The binder covers a patch of 3-hydroxyacyl-ACP dehydratase from Corallincola where the end of a helix, rich in aromatic residues, lies beside strands and loops. The patch offers both nonpolar side chains and exposed backbone groups.

Target sequence: MELPTVSDVITSEASVTLQMTIDDALPYFKGHFPNAPILPGVALLNWAEHFAKQYFILNAVFKGVDNLKFQQVVKPCSLLNLSLSYNQEKQSVQFEYTSPEHKHASGRILFTS

Starting antibody Fv: VH: QVQLVQSGAEVKKPGSSVKVSCKASGGTFSNDLISWVRQAPGQGLEWMGWILTSNGRTNYAQKFQGRVIITADESSNTAYMELNSLKSEDTAVYYCAKYRILRAKKSNLILAIYLDIWGQGTMVTVSS VL: DIVLTQTPLSLPVSLGDQASISCRSSQSVPKNHPNESIHWYLQKPGQSPKLLIYKVSDRASGVPDRFSGSGSGTDFTLKISRVEAEDLGVYFCSQMGHEYSTTFGAGTKLELK

Backbone model:
Amino acid sequence: MELPTVSDVITSEASVTLQMTIDDALPYFKGHFPNAPILPGVALLNWAEHFAKQYFILNAVFKGVDNLKFQQVVKPCSLLNLSLSYNQEKQSVQFEYTSPEHKHASGRILFTS
Amino acid sequence: QVQLVQSGAEVKKPGSSVKVSCKASGGTFSNDLISWVRQAPGQGLEWMGWILTSNGRTNYAQKFQGRVIITADESSNTAYMELNSLKSEDTAVYYCAKYRILRAKKSNLILAIYLDIWGQGTMVTVSS
Amino acid sequence: DIVLTQTPLSLPVSLGDQASISCRSSQSVPKNHPNESIHWYLQKPGQSPKLLIYKVSDRASGVPDRFSGSGSGTDFTLKISRVEAEDLGVYFCSQMGHEYSTTFGAGTKLELK
């Protein structure tokens, strides 16, 4: 899995926001829709799971996803924000992808202890 | 005051295997991330992989994938590193080391992670 | 995969000298990215490595304030303001990569002239 470039990380008590650049050189853009390069929704989900484990739950086992929504497609761009919010009681991480003009994706990743 | 105590030095022939142990003393392995790092004579440090002791999940450096097996036994507070198909280039001191994971108290957010406690090292010599 | 380049590989000094050791990463270290930060270790002769500095500039417990770390992006520096005999040994920088994999620099041997 190739990860995006993270330029800054903003933390609060129970959340983290990653500021990312989506480079057109990422392998997800090769050979798929050459006139409309679009980041696959599975890449967005895999990145959210990866960073949730990195920042909150090192030993988490992925259980599933609910409330998954894909709105505006993600194309190569200079700024995409990933916000992650941890709910310790439910062992879940809410994620949201936004850019200055759009909401792109959101969902809730479920983990087991 | 946890200490990591490793098994003693070993001399092995090429093609054989070695299994080095790493035991927690003055504490337990309960939810620890344990790495194995080796150092050939006069050389730098080389990360081999880690194990998460709570569930046995491992991550191996690509160079050692297929030759290294890292395990942990919670009941004995011991981690193990087994290296197979030994060659003379595998002659080194092998260290186990425990990561420290600093976390925010309320959010469980990981603030830092680094190798904190190192075992004393185990010399493994591979020669005919 | 991350490559850390340390310079110099050998640093001869007299006691009381200031010493400076460089570590350059092949991948930029994002500001405030806790898991992909630079750490420094000292290995004295015949001993296991010990942590000196974590997260670029934070001294480990018991490390004297003559040791300081600095840097950002790809370039990081460890400084010793006045070298003492107990400071002799090999200094390694380290960075974590994907899935908490670990990379070490080749080491810098601090030794008497």

Numbering runs sequentially along each chain, and binder residues are marked heavy or light. Initially, the heavy CDR-H3 loop reaches from target Thr11 to Tyr55 and Phe56, while light CDR-L1 and CDR-L3 gather around target Gln54. Every structure here, and every verdict on whether a change helps or harms binding, is computed rather than measured.

## Round 1: light 33

What happens on changing light histidine 33 to phenylalanine?

Prediction: The change is expected to reduce affinity. In CDR-L1, the histidine rests against target Val9 and Tyr55 and hydrogen bonds to the latter. The variant cannot be placed reliably, but phenylalanine's inability to form that bond is a plausible cause.

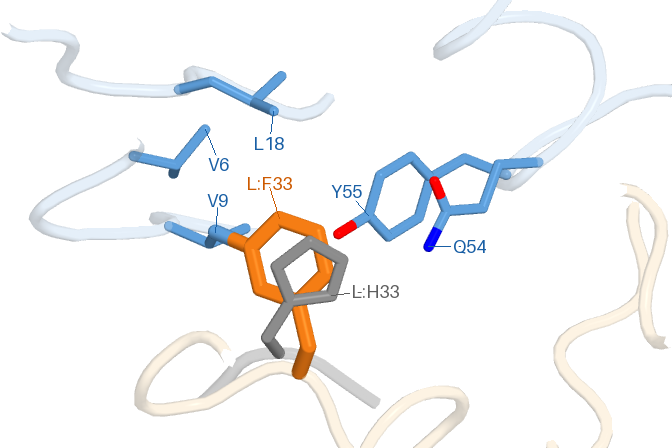
Light histidine 33 (gray) to phenylalanine (orange), with target residues including Val9 and Tyr55 in blue. In every panel, a dashed line is a polar contact in that particular model; the text goes by what most predictions agree on, which may be fewer bonds.

## Round 2: heavy 106 and light 100

What about heavy lysine 106 to leucine with light tyrosine 100 to glycine?

Prediction: This pair is less likely to bind, by the model. The lysine touches target Glu13, while the tyrosine bonds to the backbone of target Lys53 and Gln54 and leans on Leu58. No dependable structure emerges. Glycine cannot replace the tyrosine's side chain, though either change could be responsible.

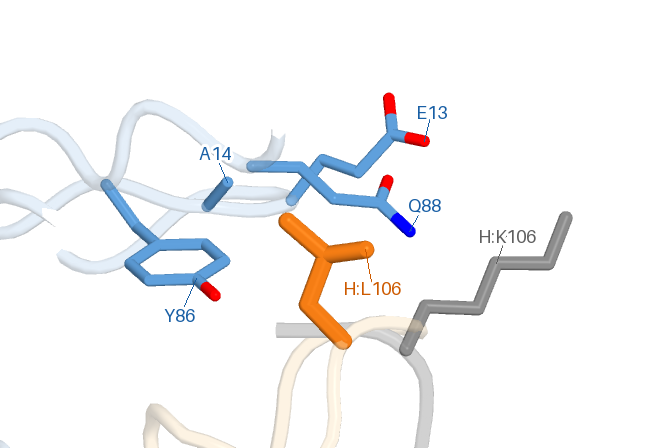
Heavy lysine 106 to leucine, with target Glu13, Ala14, Tyr86 and Gln88.

## Round 3: heavy 57 and 109

How do heavy arginine 57 to isoleucine and heavy leucine 109 to isoleucine fare together?

Prediction: They are predicted to impair binding. The arginine, in CDR-H2, only grazes target Leu58, whereas the leucine nestles against target Thr11, Tyr55 and Phe56. The new contacts are uncertain, and this round cannot separate the changes.

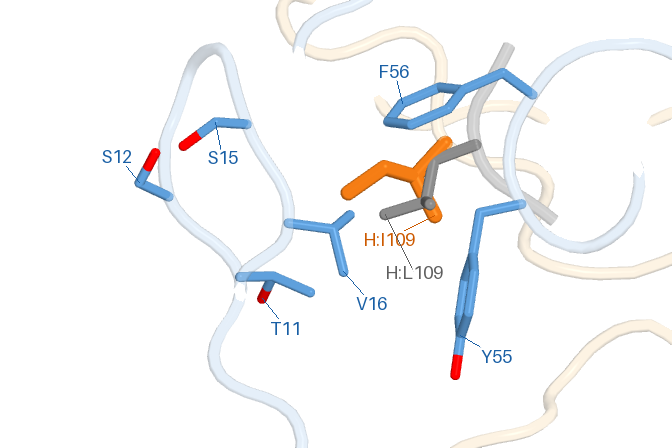
Heavy leucine 109 to isoleucine, with target Thr11, Tyr55 and Phe56.

## Round 4: light 32 and 99

What follows from light asparagine 32 to tyrosine plus light glutamate 99 to aspartate?

Prediction: Reduced affinity is expected. The asparagine brushes target Asp8 and Val9, and the glutamate scarcely reaches target His50. With the variant's placement unresolved, these faint contacts do not explain the result.

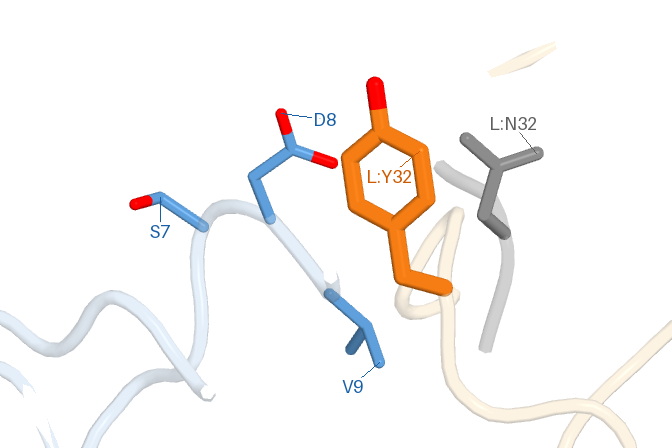
Light asparagine 32 to tyrosine, overlaid on the earlier design's pose, with target Ser7, Asp8 and Val9.

## Round 5: heavy 109

And heavy leucine 109 to isoleucine alone?

Prediction: By the model, binding is less likely. Leucine's fit against target Thr11, Tyr55 and Phe56 gives way to an uncertain arrangement. Both residues are nonpolar and equal in size, so shape probably matters: isoleucine branches closer to the backbone.

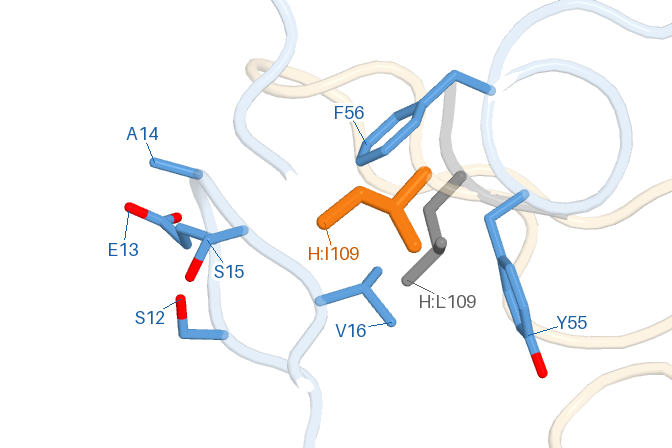
Heavy leucine 109 to isoleucine, with target Val16, Tyr55 and Phe56.

## Round 6: light 35

What does light asparagine 35 to aspartate do?

Prediction: It is predicted to impair binding. The asparagine lies against target Gln54 and bonds to its backbone. The variant has no trustworthy pose, but aspartate adds a charge and cannot donate a hydrogen bond, which may sit poorly near a backbone carbonyl.

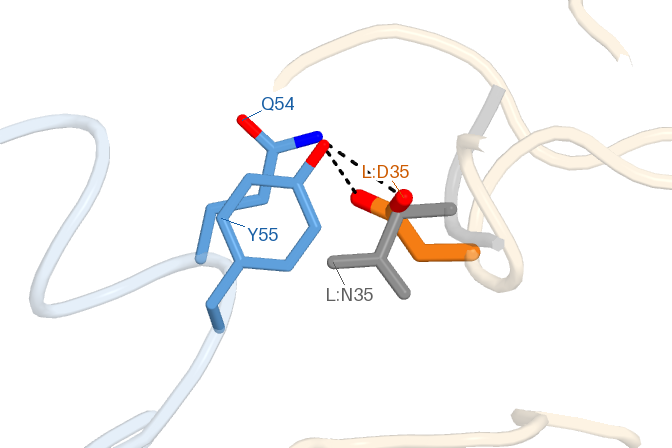
Light asparagine 35 to aspartate, with target Gln54 and Tyr55.

## Round 7: heavy 109 and light 36

The starting design is still the current lead. How does it respond to heavy leucine 109 to proline with light glutamate 36 to methionine?

Prediction: The pair is expected to enhance affinity, and both changes enter the current lead. Proline keeps target Thr11 and Phe56, trades Tyr55 for Val16, and may stiffen the loop. Methionine settles against target Gln54, which glutamate hardly reaches.

Elsewhere, light Lys31 gains a backbone bond with target Ser7, and light His98 bonds to target His50, while heavy Lys106 and Ser107 give up contacts around target Glu13 and Ala14. Neither change can claim the credit alone.

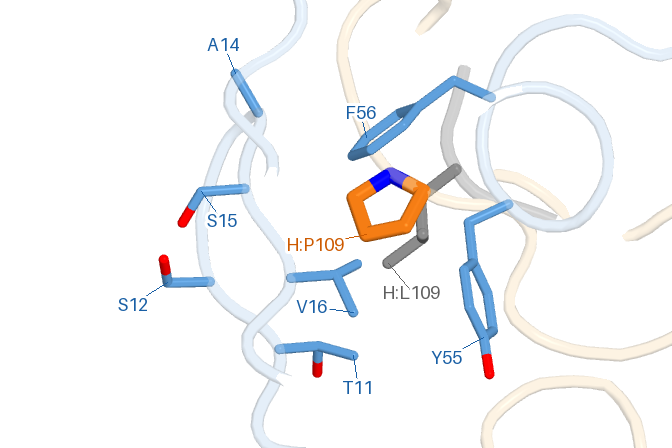
Heavy leucine 109 to proline, with target Thr11, Val16 and Phe56.

## Round 8: light 100

Does light tyrosine 100 to proline help or hurt?

Prediction: The variant is less likely to bind, by the model. Tyrosine bonds to the backbone of target Lys53 and Gln54 and lies against Gln54 and Leu58, whereas proline merely skims Leu58. The bond from light His98 to target His50 also disappears. Proline apparently lacks the necessary reach.

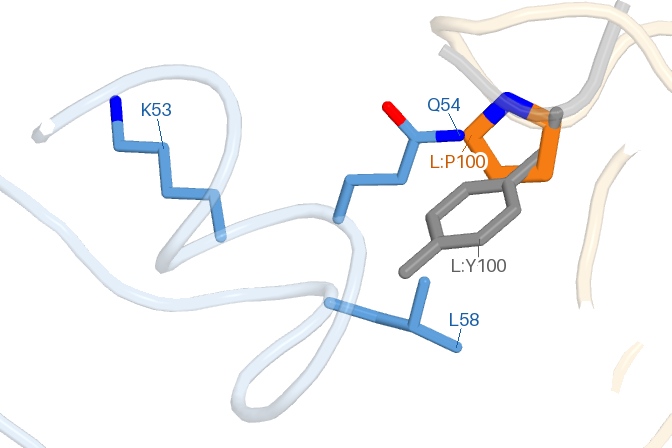
Light tyrosine 100 to proline, with target Lys53, Gln54 and Leu58.

## Round 9: heavy 105

What comes of changing heavy lysine 105 to glutamate?

Prediction: A large drop in affinity is expected. In the current lead, this CDR-H3 lysine forms a salt bridge with target Glu13. Reversing its charge probably turns attraction into repulsion, although no reliable structure shows this.

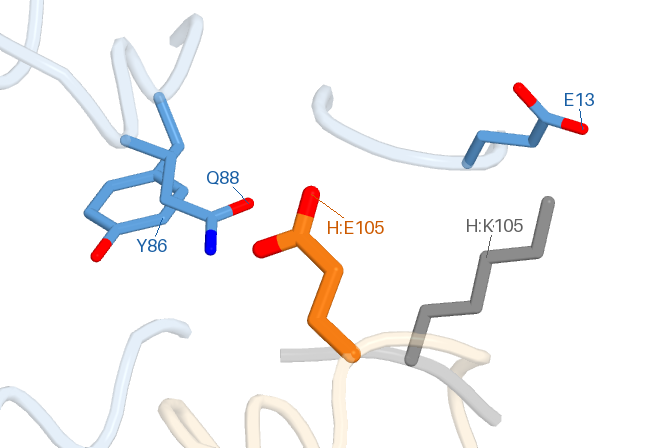
Heavy lysine 105 to glutamate, with target Glu13, Tyr86 and Gln88.

## Round 10: heavy 109

How does heavy proline 109 to glutamine compare?

Prediction: Binding is predicted to be impaired. Proline fits against target Thr11, Val16 and Phe56, while glutamine's position is unclear. A flexible, polar side chain may be ill suited to this largely nonpolar spot.

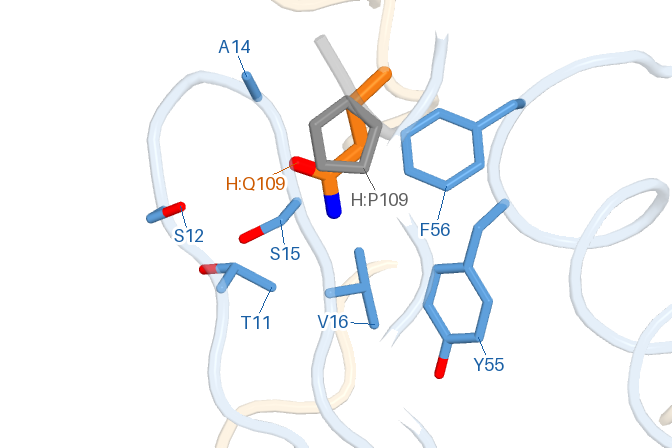
Heavy proline 109 to glutamine, with target Thr11, Val16 and Phe56.

## Round 11: light 35

What is the effect of light asparagine 35 to alanine?

Prediction: The model makes this variant less likely to bind. Asparagine now bonds to both the backbone and side chain of target Gln54. The variant cannot be positioned with confidence, but alanine presumably gives up those bonds and offers little packing in return.

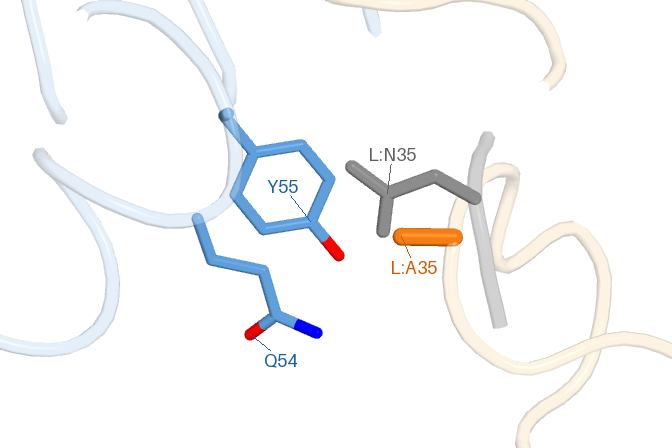
Light asparagine 35 to alanine, with target Gln54 and Tyr55.

## Round 12: light 100

Where does light tyrosine 100 to aspartate take the design?

Prediction: It is expected to reduce affinity sharply. Tyrosine spans target Lys53, Gln54 and Leu58, and no convincing arrangement replaces this. Short and negatively charged, aspartate probably can neither cover the leucine nor satisfy the backbone carbonyls.

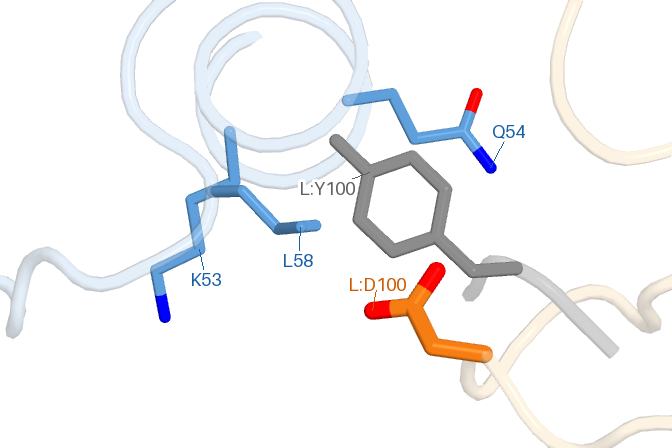
Light tyrosine 100 to aspartate, with target Lys53, Gln54 and Leu58.

## Round 13: heavy 109 and light 31

What if heavy proline 109 to aspartate accompanies light lysine 31 to leucine?

Prediction: Together they are predicted to impair binding severely. The proline contacts target Thr11, Val16 and Phe56, while the lysine pairs backbone to backbone with target Ser7 and Val9 and touches Asp8. The new geometry is uncertain. Charge in a nonpolar spot may be costly, but so may removing a lysine beside an acid.

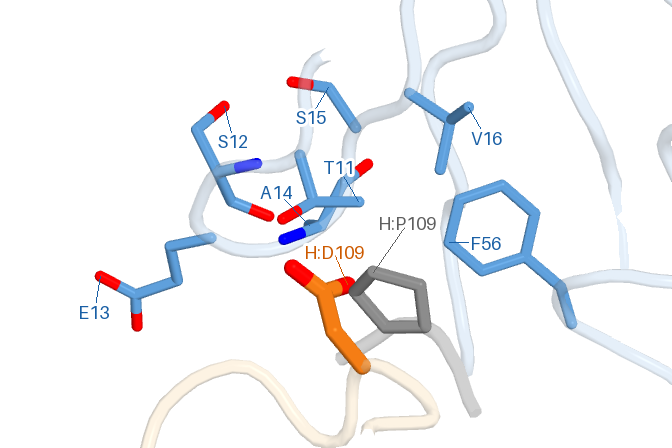
Heavy proline 109 to aspartate, overlaid on the earlier design's pose, with target Thr11, Val16 and Phe56.

## Round 14: light 33

How does light histidine 33 to aspartate fare?

Prediction: It is expected to enhance affinity greatly and joins the current lead. Like histidine, aspartate contacts target Val9 and Tyr55 and hydrogen bonds to Tyr55. The gains lie elsewhere: heavy Leu33 meets target Leu58, and the backbones of light Gly97 and Glu99 bond to target Gln54. Perhaps a smaller residue that keeps the hydrogen bond lets neighbouring loops settle closer.

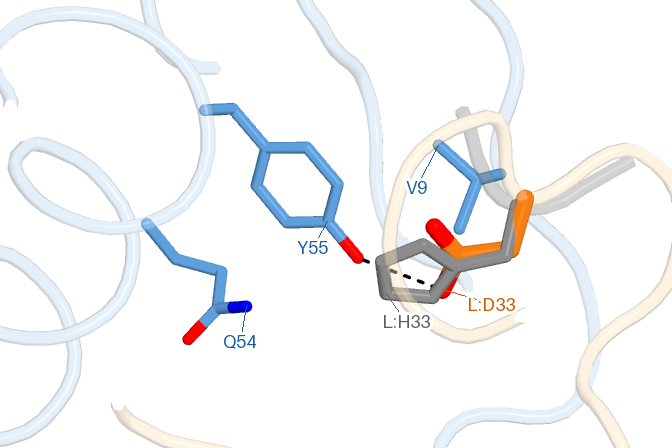
Light histidine 33 to aspartate, with target Val9, Gln54 and Tyr55.

## Round 15: light 35

What happens with light asparagine 35 to valine?

Prediction: Improved binding is predicted, and the current lead takes the valine. It keeps asparagine's packing against target Gln54 and Tyr55 without the hydrogen bonds. Heavy Lys106 loses touch with target Gln88, and bonds from light Gly97 to target Gln54 and light Tyr100 to target Lys53 vanish.

These losses do not explain the gain. Valine may supply a nonpolar fit that aspartate and alanine cannot, though those were tried in earlier designs.

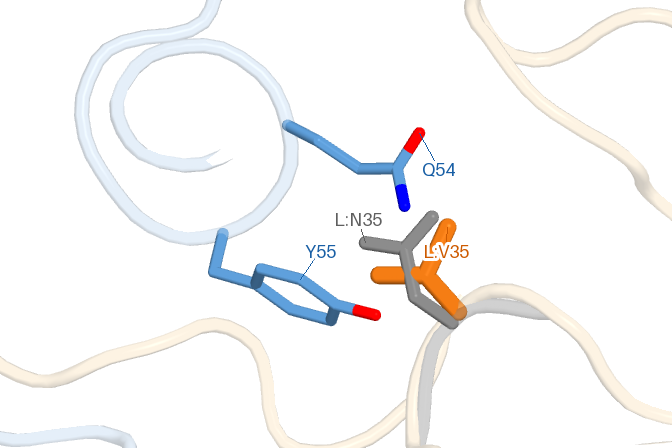
Light asparagine 35 to valine, with target Gln54 and Tyr55.

## Round 16: light 31

What does light lysine 31 to proline bring?

Prediction: Binding becomes less likely, by the model. Proline still touches target Asp8 but loses lysine's backbone bonds with Ser7 and Val9, plausibly because it lacks an amide hydrogen and constrains the loop. Bonds from light Asn32 to target Asp8 and light Glu99 to target Gln54 also go, although light Tyr100 regains target Lys53.

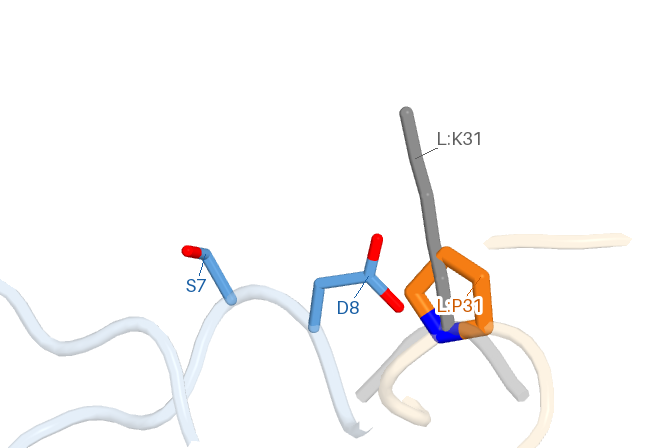
Light lysine 31 to proline, with target Ser7 and Asp8.

## The resulting design

The best design comes from round 15 and is predicted to bind far better than the start. It carries heavy leucine 109 to proline, light histidine 33 to aspartate, light asparagine 35 to valine and light glutamate 36 to methionine.

Its sequence: VH: QVQLVQSGAEVKKPGSSVKVSCKASGGTFSNDLISWVRQAPGQGLEWMGWILTSNGRTNYAQKFQGRVIITADESSNTAYMELNSLKSEDTAVYYCAKYRILRAKKSNPILAIYLDIWGQGTMVTVSS VL: DIVLTQTPLSLPVSLGDQASISCRSSQSVPKNDPVMSIHWYLQKPGQSPKLLIYKVSDRASGVPDRFSGSGSGTDFTLKISRVEAEDLGVYFCSQMGHEYSTTFGAGTKLELK

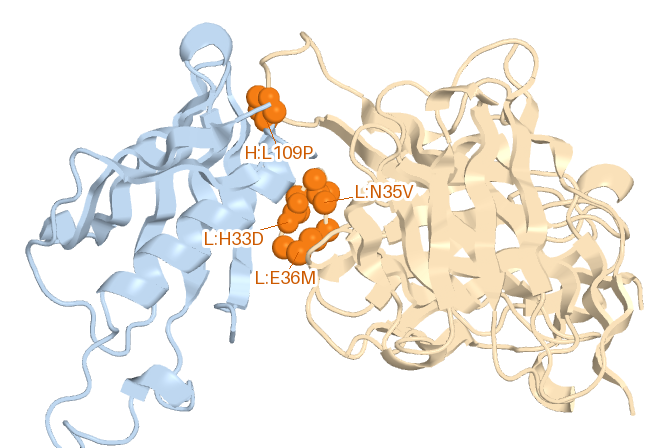
The whole final complex, with the target pale blue, the binder pale orange and side chains that differ from the start as orange spheres.

## What does this target want?

The predictions favor close packing around target Gln54, Tyr55 and Phe56. That means a small hydrogen bond acceptor at light 33, a compact nonpolar valine at light 35, and heavy Pro109 with light Met36, whose benefit is seen only as a pair. They also favor keeping the ring and hydroxyl of light Tyr100, a positive charge at heavy 105, and a backbone at light 31 that can pair with the target strand.

They disfavor isoleucine or glutamine at heavy 109, acids at heavy 105, light 35 or light 100, phenylalanine at light 33, alanine at light 35, and proline at light 31 or 100, where it removes hydrogen bonds to the target's backbone.